# Mutating an antibody Fv against a Streptomyces cold-shock domain protein

A single tryptophan stands out in the target site, on a strand among other aromatic residues and a scattering of acidic ones. The target is a cold-shock domain (CSD) containing protein from Streptomyces, and the binder is an antibody Fv with a heavy and a light chain.

Target sequence: MTEQRREGIVDWWDRERGYGFIVPFGDTDQIYVEASALEGTHVLSCEQHVSFLLQFTEGRFQARSVRP

Starting design: VH: EVQLVESGGGLVQPGGSLRLSCAASGFNFSLKVMNWVRQAPGKGLEWVGQIWLKYSNYTTHYAESVKGRFTISRDDSKNSLYLQMNSLKTEDTAVYYCARNERIVLSPLDYWGQGTTVTVSS VL: DIVMTQTPLSLSVTPGQPASISCKSSQSLVDEFGFTYLNWVLQKPGQSPQRLIYEASKRASGVPDRFSGSGSGTDFTLKISRVEAEDVGVYYCMQSLGLITFGQGTKLEIK

Folding the sequences together gives this model.
């Protein structure tokens, strides 16, 4: 289990609070993402394609190293 | 703006089959999870199932009451959602609605069609 | 399946008076990030259902501010501060944490 870069679609992004959700390709769950995880941008848009790595912390998955 | 129009309802005998369609317009259909919901005469709402995006390999989920008999599909090039109903029972008699999720999970069923009536009767 | 239980199942209200509908779920509807998957739907007589509330307390577009949703975990409430004639219909709570399920519905009538 080598960690792999995943791809997904941004489901929703809250511009005011700086967080949102990504739905990974091949999956029906959603992955939490914060602005601090973004590379090359400070915001995402609904329906945007991104790539990312999964971060497992305190029993939760969320996105890190998110690239537009 | 957003429109969902169901069609294909009618009278069918128990054991028969019927295919419903839902024509969508006014939004990016290919990026929305789509649902079927039904309402038997004089009864409440019952979720039938949903179909996810191409990116999720069009994964479907169904209520236990219809699993194995109903199949949901979509054609993103035609902005169309379908419900294939096989082995119909009298308890499948209902108005069938298509409905979309505004956001994949957190904002479900934000727009509904007008419904199409299916009557299963001998 | 997550079971949704509404009370009351029927409600008759004098115009201008408040109304309150309770909805209970068989398990928590709050995820690990604090988002709540509770929604309210209204079906007016002879019409298709329409969304009223999502995320427990957020009003859908076009819904008057006399409608408010509240609650957390397993206990939720829809309130109408002053019932109007146009509010008649059947109100359903609905969860979207798992496979979507609806409550039994609450029929609101004007007396």
């Amino acid at each position: 289990m080598t960690e792999q870069r995943r791809e997904g679609i941004v489901d929703w992004w809250d511009r005011e609070r700086g967080y949102g959700f990504i739905v990974p390709f091949g999956d029906t769950d959603q992955i939490y993402v914060e602005a601090s995880a973004l590379e090359g941008t400070h915001v995402l848009s609904c329906e945007q394609h991104v790539s990312f790595l999964l971060q497992f912390t305190e029993g939760r998955f969320q996105a890190r190293s998110v690239r537009p | 703006e957003v429109q969902l129009v169901e069609s294909g309802g009618g009278l069918v005998q128990p054991g028969g089959s019927l295919r419903l369609s839902c024509a969508a317009s006014g939004f990016n259909f290919s990026l929305k999870v789509m649902n079927w919901v039904r309402q038997a005469p004089g009864k409440g709402l019952e979720w039938v199932g949903q179909i996810w995006l191409k990116y999720s390999n069009y994964t479907t989920h169904y209520a236990e009451s219809v699993k194995g008999r109903f199949t949901i599909s979509r054609d993103d090039s035609k902005n169309s959602l379908y419900l294939q109903m096989n082995s119909l029972k009298t308890e499948d008699t209902a108005v069938y609605y298509c409905a979309r999720n505004e956001r994949i999970v957190l904002s479900p069923l934000d727009y509904w069609g007008q419904g199409t009536t299916v009557t299963v009767s001998s | 399946d997550i079971v949704m239980t509404q009370t009351p199942l029927s409600l008759s209200v004098t115009p201008g008076q408040p109304a309150s509908i309770s909805c209970k779920s068989s398990q928590s509807l709050v995820d690990e990030f604090g988002f709540t998957y509770l929604n309210w739907v209204l079906q007016k007589p002879g019409q298709s259902p329409q969304r009223l509330i999502y995320e427990a307390s957020k009003r859908a577009s076009g819904v008057p501010d006399r409608f408010s949703g509240s609650g957390s975990g397993t206990d939720f409430t829809l309130k109408i501060s002053r019932v109007e004639a146009e509010d008649v219909g059947v109100y359903y709570c609905m969860q979207s944490l798992g496979l979507i399920t609806f409550g039994q519905g609450t029929k609101l009538e004007i007396k």

Every structure and binding outcome here rests on computation, not measurement. Residues are numbered sequentially along each chain, not by an antibody scheme. Each mutant is built on the best design so far and compared with it, beginning with the starting design.

## Heavy S56D

With heavy S56D, binding to the target would probably be compromised. The mutation replaces a small neutral hydroxyl in CDR-H2 with a negative charge. The starting design has no reliable placement on the target, so contacts cannot explain the loss.

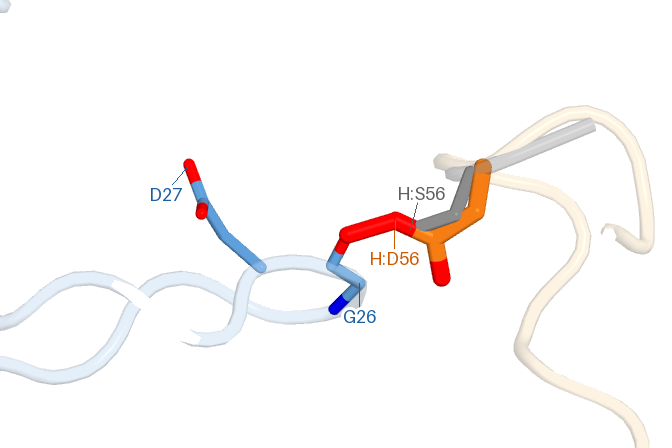
Heavy S56D is shown with the old binder laid onto the new pose, the old side chain in gray, the new one in orange and target Gly26 and Asp27 in blue. Each close-up shows one of several predicted models, with close polar atoms joined by dashes; the discussion ignores those that don't recur across predictions.

## Heavy S56A

Following heavy S56A, the Fv is predicted to bind more weakly. Alanine removes only the hydroxyl, which hints that this group is useful, but the pose is too uncertain to identify a partner.

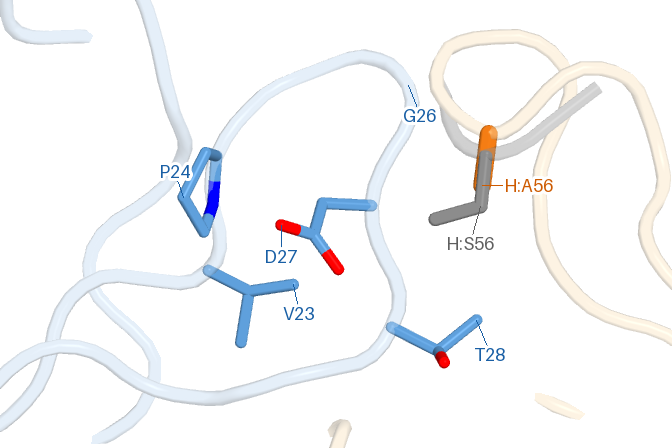
Heavy S56A is shown with target Val23, Pro24, Gly26, Asp27 and Thr28.

## Heavy I104Q

Heavy I104Q is predicted to be affinity-reducing. A branched hydrocarbon in CDR-H3 becomes a polar amide. The position may prefer a nonpolar side chain, though neither version settles on the target well enough to show why.

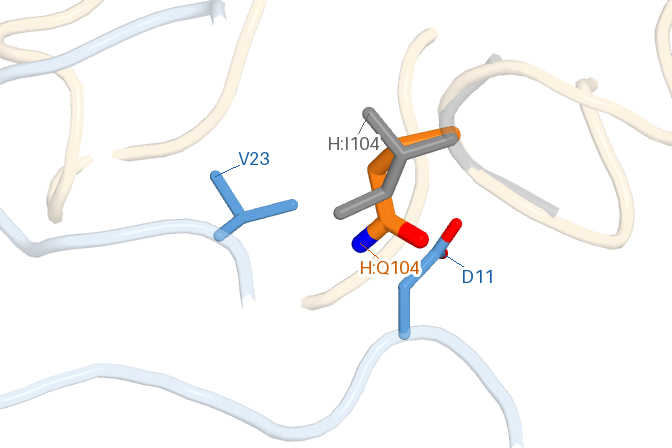
Heavy I104Q is shown with target Asp11 and Val23.

## Heavy Y55V

Heavy Y55V is computed to be unfavorable for binding. It trades a large aromatic ring in CDR-H2 for a short branched group, again with no dependable contacts to interpret. The starting design remains the best so far.

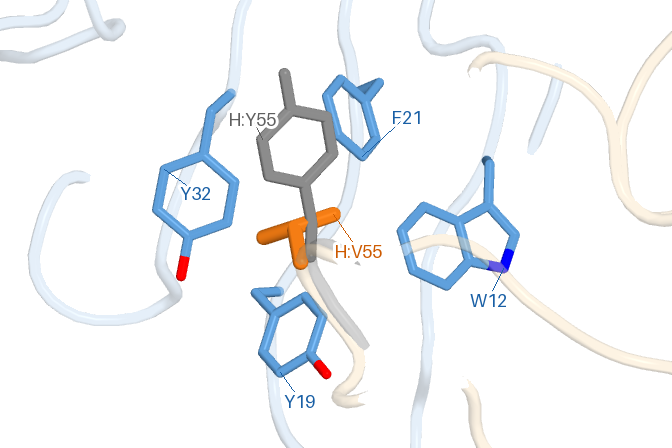
Heavy Y55V is shown with target Trp12, Tyr19, Phe21 and Tyr32, with the old binder laid onto the new pose.

## Heavy L31Y

With heavy L31Y, predicted affinity increases greatly. The leucine version has no settled pose, whereas heavy Tyr31 in CDR-H1 rests against target Ile9 and Glu47 and hydrogen-bonds to target His49.

Tyrosine offers both a flat ring and a hydroxyl. That combination plausibly suits a patch where hydrophobic and polar residues meet, and may anchor the Fv in one orientation. L31Y is carried forward.

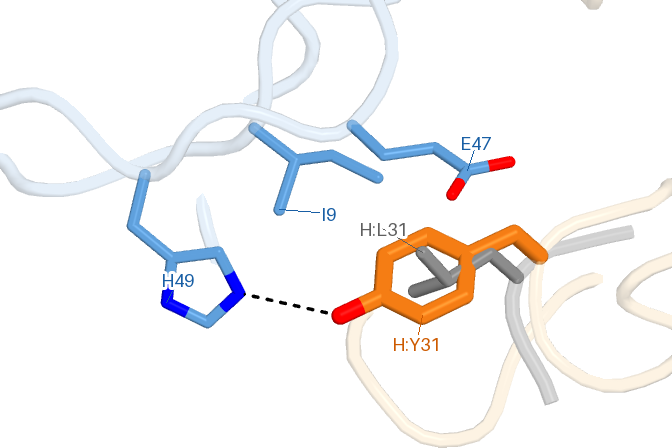
Heavy L31Y is shown with target Ile9, Glu47 and His49.

## Heavy V105Y

The mutant containing heavy V105Y is expected to bind more loosely. Heavy Val105 in CDR-H3 makes backbone hydrogen bonds to target Asp11 and Trp12 and lies against target Phe21 and Gln30. Of these partners, tyrosine keeps only Gln30, while adding a hydrogen bond to the backbone of target Thr28.

Light Phe35 and Tyr37 gain contacts with target Trp12 and Gln30 respectively, but heavy Ile104 leaves target Val23. The bulky ring seems to displace CDR-H3 at a cost those gains do not repay.

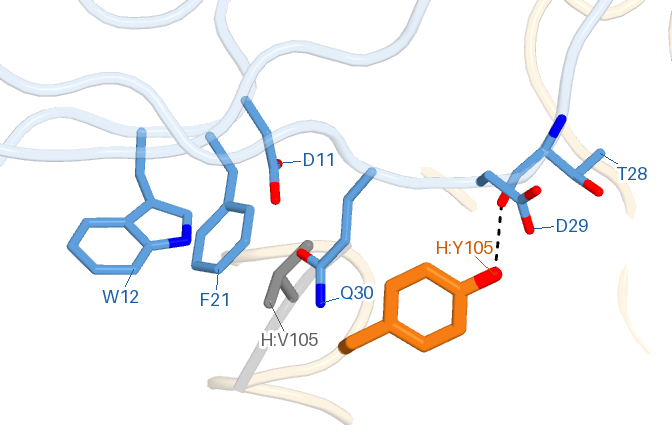
Heavy V105Y is shown with target Asp11, Trp12, Phe21, Thr28, Asp29 and Gln30.

## Heavy Y55W

Heavy Y55W would probably compromise binding. Heavy Tyr55 sits against target Phe25 and His49, and its backbone hydrogen-bonds to that of target Gly26. Tryptophan keeps all of this and also reaches target Ile9.

Across the interface, however, light Glu32 loses a backbone hydrogen bond to target Arg60. The larger ring may shift the whole Fv, so a local gain need not be a net gain.

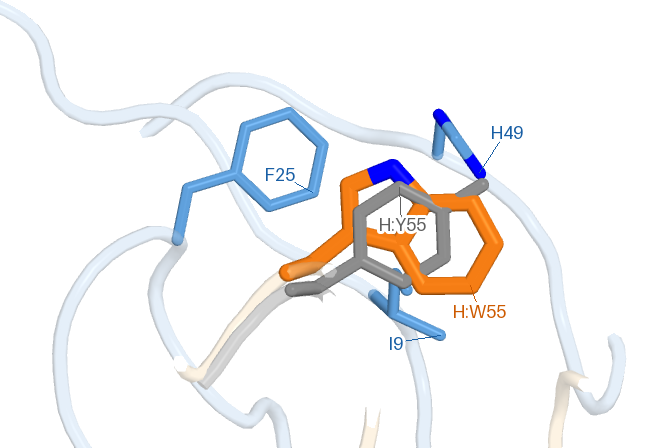
Heavy Y55W is shown with target Ile9, Phe25 and His49.

## Heavy Y55W and heavy V105M

Following heavy Y55W and V105M together, the Fv is predicted to bind more strongly. Heavy Trp55 again adds target Ile9. Heavy Met105 keeps target Gln30 but gives up valine's contacts with target Asp11, Trp12 and Phe21. New packing appears between heavy Trp52 and target Asp29, heavy His61 and target Thr28, and heavy Leu106 and target Phe21.

Since Y55W alone is unfavorable, methionine makes the difference in this background, perhaps because its flexible, nonpolar chain lets neighboring residues settle. V105M is untested alone, and both mutations are carried forward.

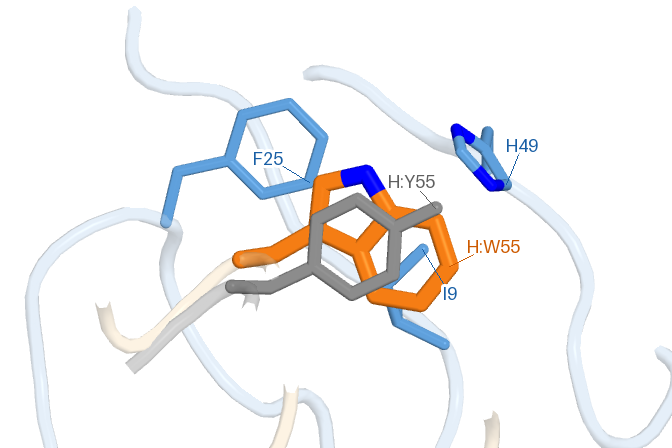
Heavy Y55W in the double mutant is shown with target Ile9, Phe25 and His49.

## Heavy S56K

Heavy S56K is predicted to be strongly affinity-reducing. Heavy Ser56 hydrogen-bonds to the backbone of target Asp27. Lysine instead lies against target Val23 and bonds to the backbone of target Pro24, Gly26 and Thr28.

Although light Phe33 gains target Phe21, heavy Trp52 loses target Val23 and Thr28, and heavy Tyr31 loses its bond to target His49. The long side chain probably intrudes where heavy Trp52 would otherwise pack.

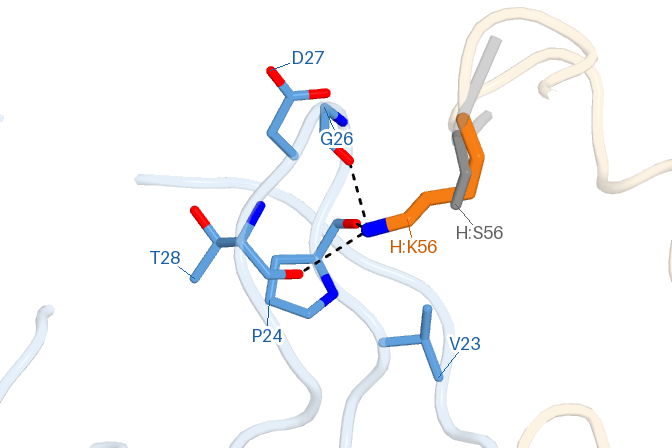
Heavy S56K is shown with target Val23, Pro24, Gly26, Asp27 and Thr28.

## Heavy I104L and light F33L

The pairing of heavy I104L and light F33L is computed to be unfavorable. Heavy Leu104 keeps isoleucine's contacts with target Asp11 and Val23 and adds target Gln30. In CDR-L1, light Leu33 touches target Tyr32 and Arg60, as phenylalanine does.

The losses lie elsewhere: heavy Tyr31 no longer bonds to target His49, and light Glu32 no longer packs against target Arg60. Altered side-chain shapes may disturb the fit, but neither mutation can be blamed alone.

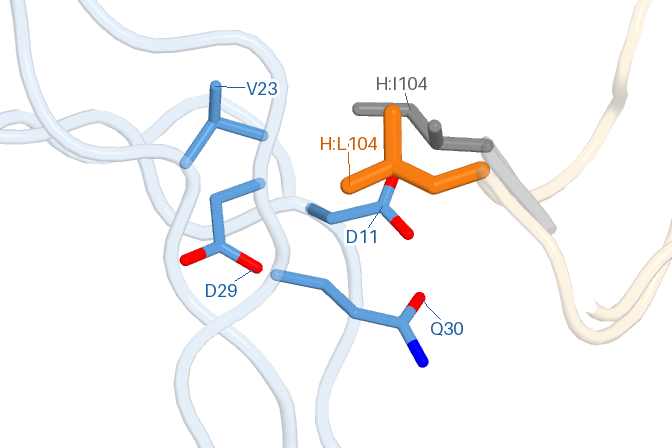
Heavy I104L is shown with target Asp11, Val23, Asp29 and Gln30.

## Heavy N28Y

With heavy N28Y, affinity will probably decrease sharply. Heavy Asn28 in CDR-H1 lies against target Glu47 and hydrogen-bonds to it, a natural pairing of amide and carboxylate. Tyrosine only grazes that glutamate, and the bond from heavy Tyr31 to target His49 also disappears. The ring appears too large to place its hydroxyl where the amide sits.

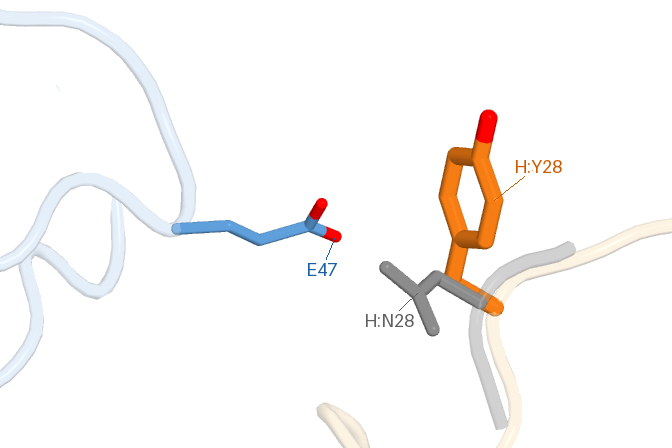
Heavy N28Y is shown with target Glu47.

## Light Y37M

The mutant containing light Y37M is expected to bind far more loosely. Light Tyr37 in CDR-L1 hydrogen-bonds to target Gln30, whereas methionine has no hydroxyl and makes no lasting target contact.

Heavy Trp52 also loses target Val23 and Asp29, and heavy His61 loses target Thr28. New packing of heavy Tyr31 on target His49 and light Phe33 on target Phe21 does not compensate. Light Tyr37 may help hold the target loop around Gln30 against the heavy chain.

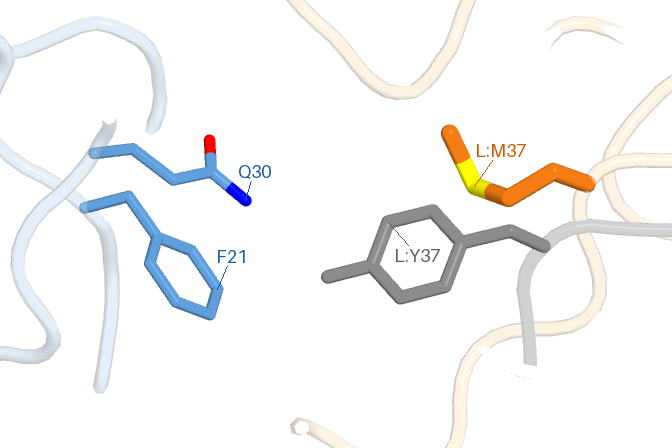
Light Y37M is shown with target Phe21 and Gln30.

## Heavy W55M and light F33Y

Heavy W55M with light F33Y would probably compromise binding severely. Heavy Met55 keeps target Ile9, Phe25 and Gly26 but exchanges target His49 for Val23. Light Tyr33 keeps target Tyr32 and Arg60, adding target Phe21 and a hydrogen bond to the backbone of target Phe61.

Meanwhile, heavy Tyr31 loses its bond to target His49, and heavy Trp52 loses target Val23 and Asp29. Removing the ring at heavy 55 is a plausible cause, consistent with Y55V, but the two mutations are not separated.

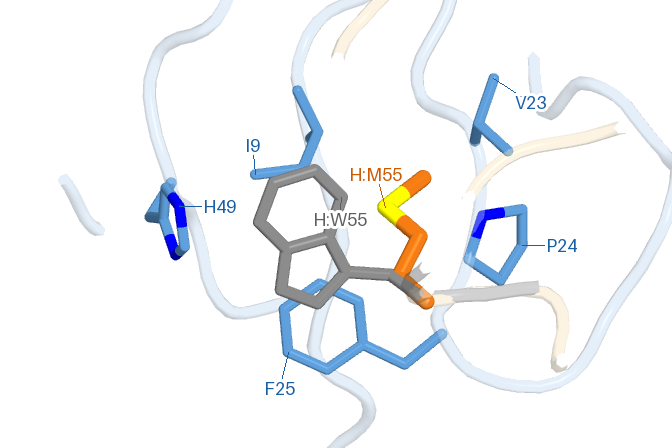
Heavy W55M is shown with target Ile9, Val23, Pro24, Phe25 and His49.

## Heavy R103F and light F33R

Following heavy R103F and light F33R, the Fv is predicted to bind about as strongly as before. In CDR-H3, heavy Phe103 keeps arginine's packing against target Trp12 and adds target Asp11, while heavy Ile104 gains target Gln30.

Light Arg33 retains target Tyr32 and Arg60 and forms hydrogen bonds to target Gln62 and the backbone of target Phe61. It also brings a positive charge close to target Arg60, and that repulsion may cancel the gains. Neither mutation is kept.

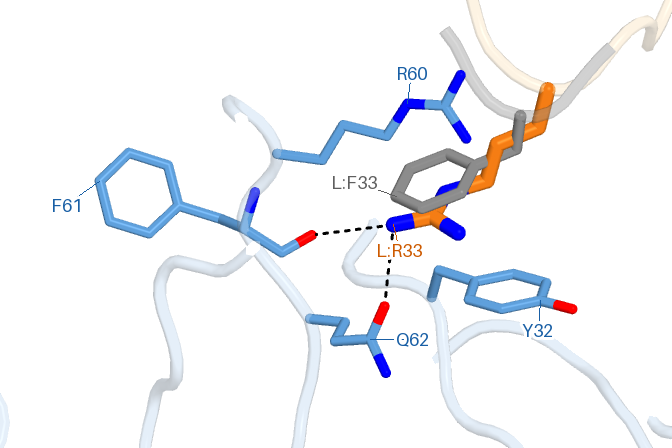
Light F33R is shown with target Tyr32, Arg60, Phe61 and Gln62.

## Heavy I104V

Heavy I104V is predicted to be affinity-enhancing. Like isoleucine, valine makes a backbone hydrogen bond to target Asp11 and packs against target Asp11 and Val23, so the contacts do not explain the gain. A side chain that is one carbon smaller, yet still branched and nonpolar, may simply fit with less strain. I104V is carried forward.

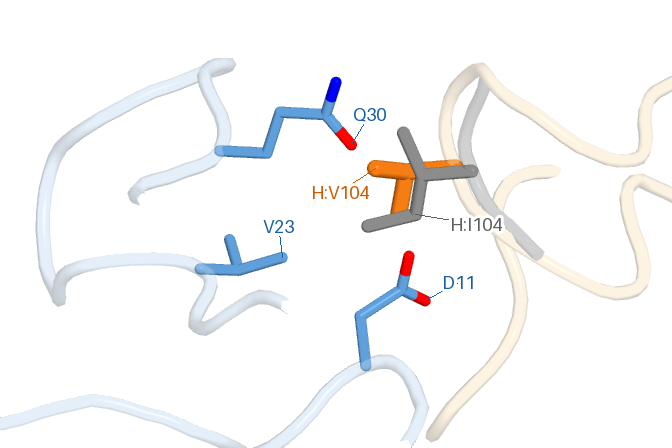
Heavy I104V is shown with target Asp11, Val23 and Gln30.

## Heavy M105N

With heavy M105N, predicted affinity falls steeply. Asparagine touches target Gln30 just as methionine does, but target His49 loses both its hydrogen bond from heavy Tyr31 and its packing with heavy Trp55. A shorter, polar residue here seems to change how distant loops meet the target.

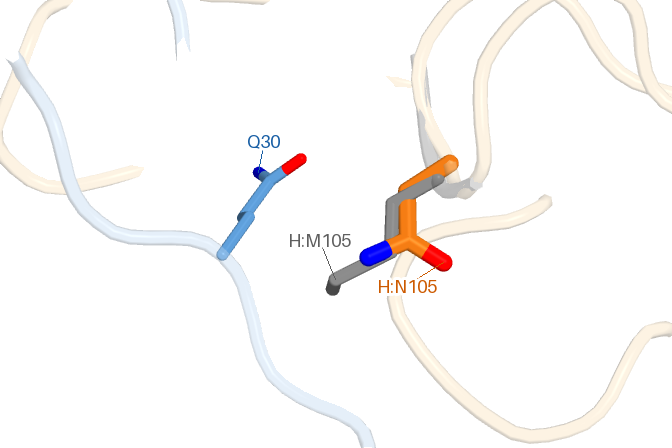
Heavy M105N is shown with target Gln30.

## Heavy S56Y

The mutant containing heavy S56Y is expected to bind much more loosely. Serine's bond to the backbone of target Asp27 gives way to one with the backbone of target Val23, and the ring covers target Val23, Pro24 and Phe25.

Heavy Lys32 gains a salt bridge to target Glu47, and heavy Tyr31 and Arg103 gain packing on target His49 and Asp11 respectively. Yet heavy Asn28 lets go of target Glu47, and heavy Trp52 loses target Val23. As with lysine, a large residue appears to compete with heavy Trp52 for the same surface.

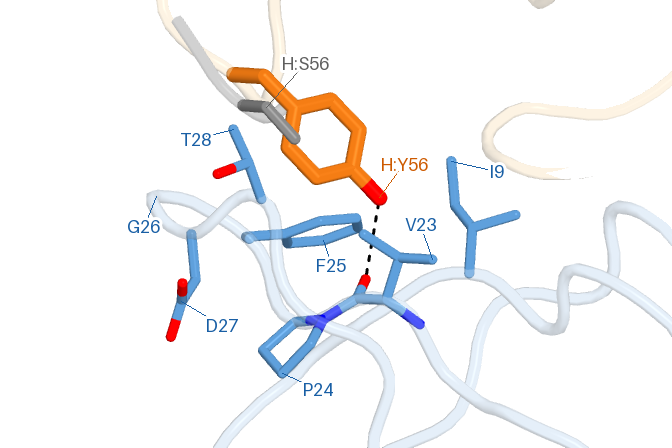
Heavy S56Y is shown with target Ile9 and the target stretch from Val23 to Thr28.

## The resulting design

The best design overall carries heavy L31Y, Y55W, I104V and V105M, with the light chain unchanged. It is predicted to bind far better than the start, through a confidently modelled interface.

Final design: VH: EVQLVESGGGLVQPGGSLRLSCAASGFNFSYKVMNWVRQAPGKGLEWVGQIWLKWSNYTTHYAESVKGRFTISRDDSKNSLYLQMNSLKTEDTAVYYCARNERVMLSPLDYWGQGTTVTVSS VL: DIVMTQTPLSLSVTPGQPASISCKSSQSLVDEFGFTYLNWVLQKPGQSPQRLIYEASKRASGVPDRFSGSGSGTDFTLKISRVEAEDVGVYYCMQSLGLITFGQGTKLEIK

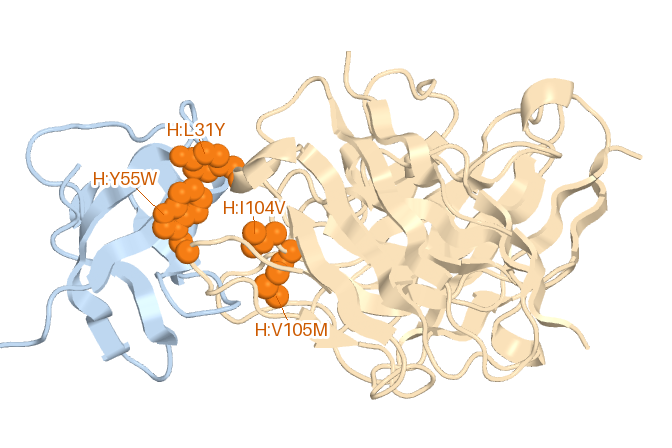
The whole final complex is shown with the target in pale blue, the binder in pale orange and the side chains that differ from the start as orange spheres.

## What this target wants from a binder

At target Ile9, Glu47 and His49, the predictions favor a tyrosine at heavy 31, the clearest single gain, supported by a compact hydrogen-bonding asparagine at heavy 28. Along target Val23 to Gln30, they favor aromatic rings at heavy 52 and 55, a small serine at heavy 56, and hydrogen bonds from heavy His61 and light Tyr37.

In CDR-H3, they favor a small nonpolar valine at heavy 104 and, alongside heavy Trp55, a flexible methionine at heavy 105. Heavy Arg103 and Leu106 and light Phe33 and Phe35 cover the aromatic face around target Trp12, Phe21 and Tyr32, though none is tested alone.

The predictions argue against replacing heavy Ser56 or light Tyr37, against tyrosine at heavy 28 or 105, and against polar amides at heavy 104 or 105. Above all, they disfavor new local contacts that cost the bond from heavy Tyr31 to target His49 or the packing of heavy Trp52 against target Val23.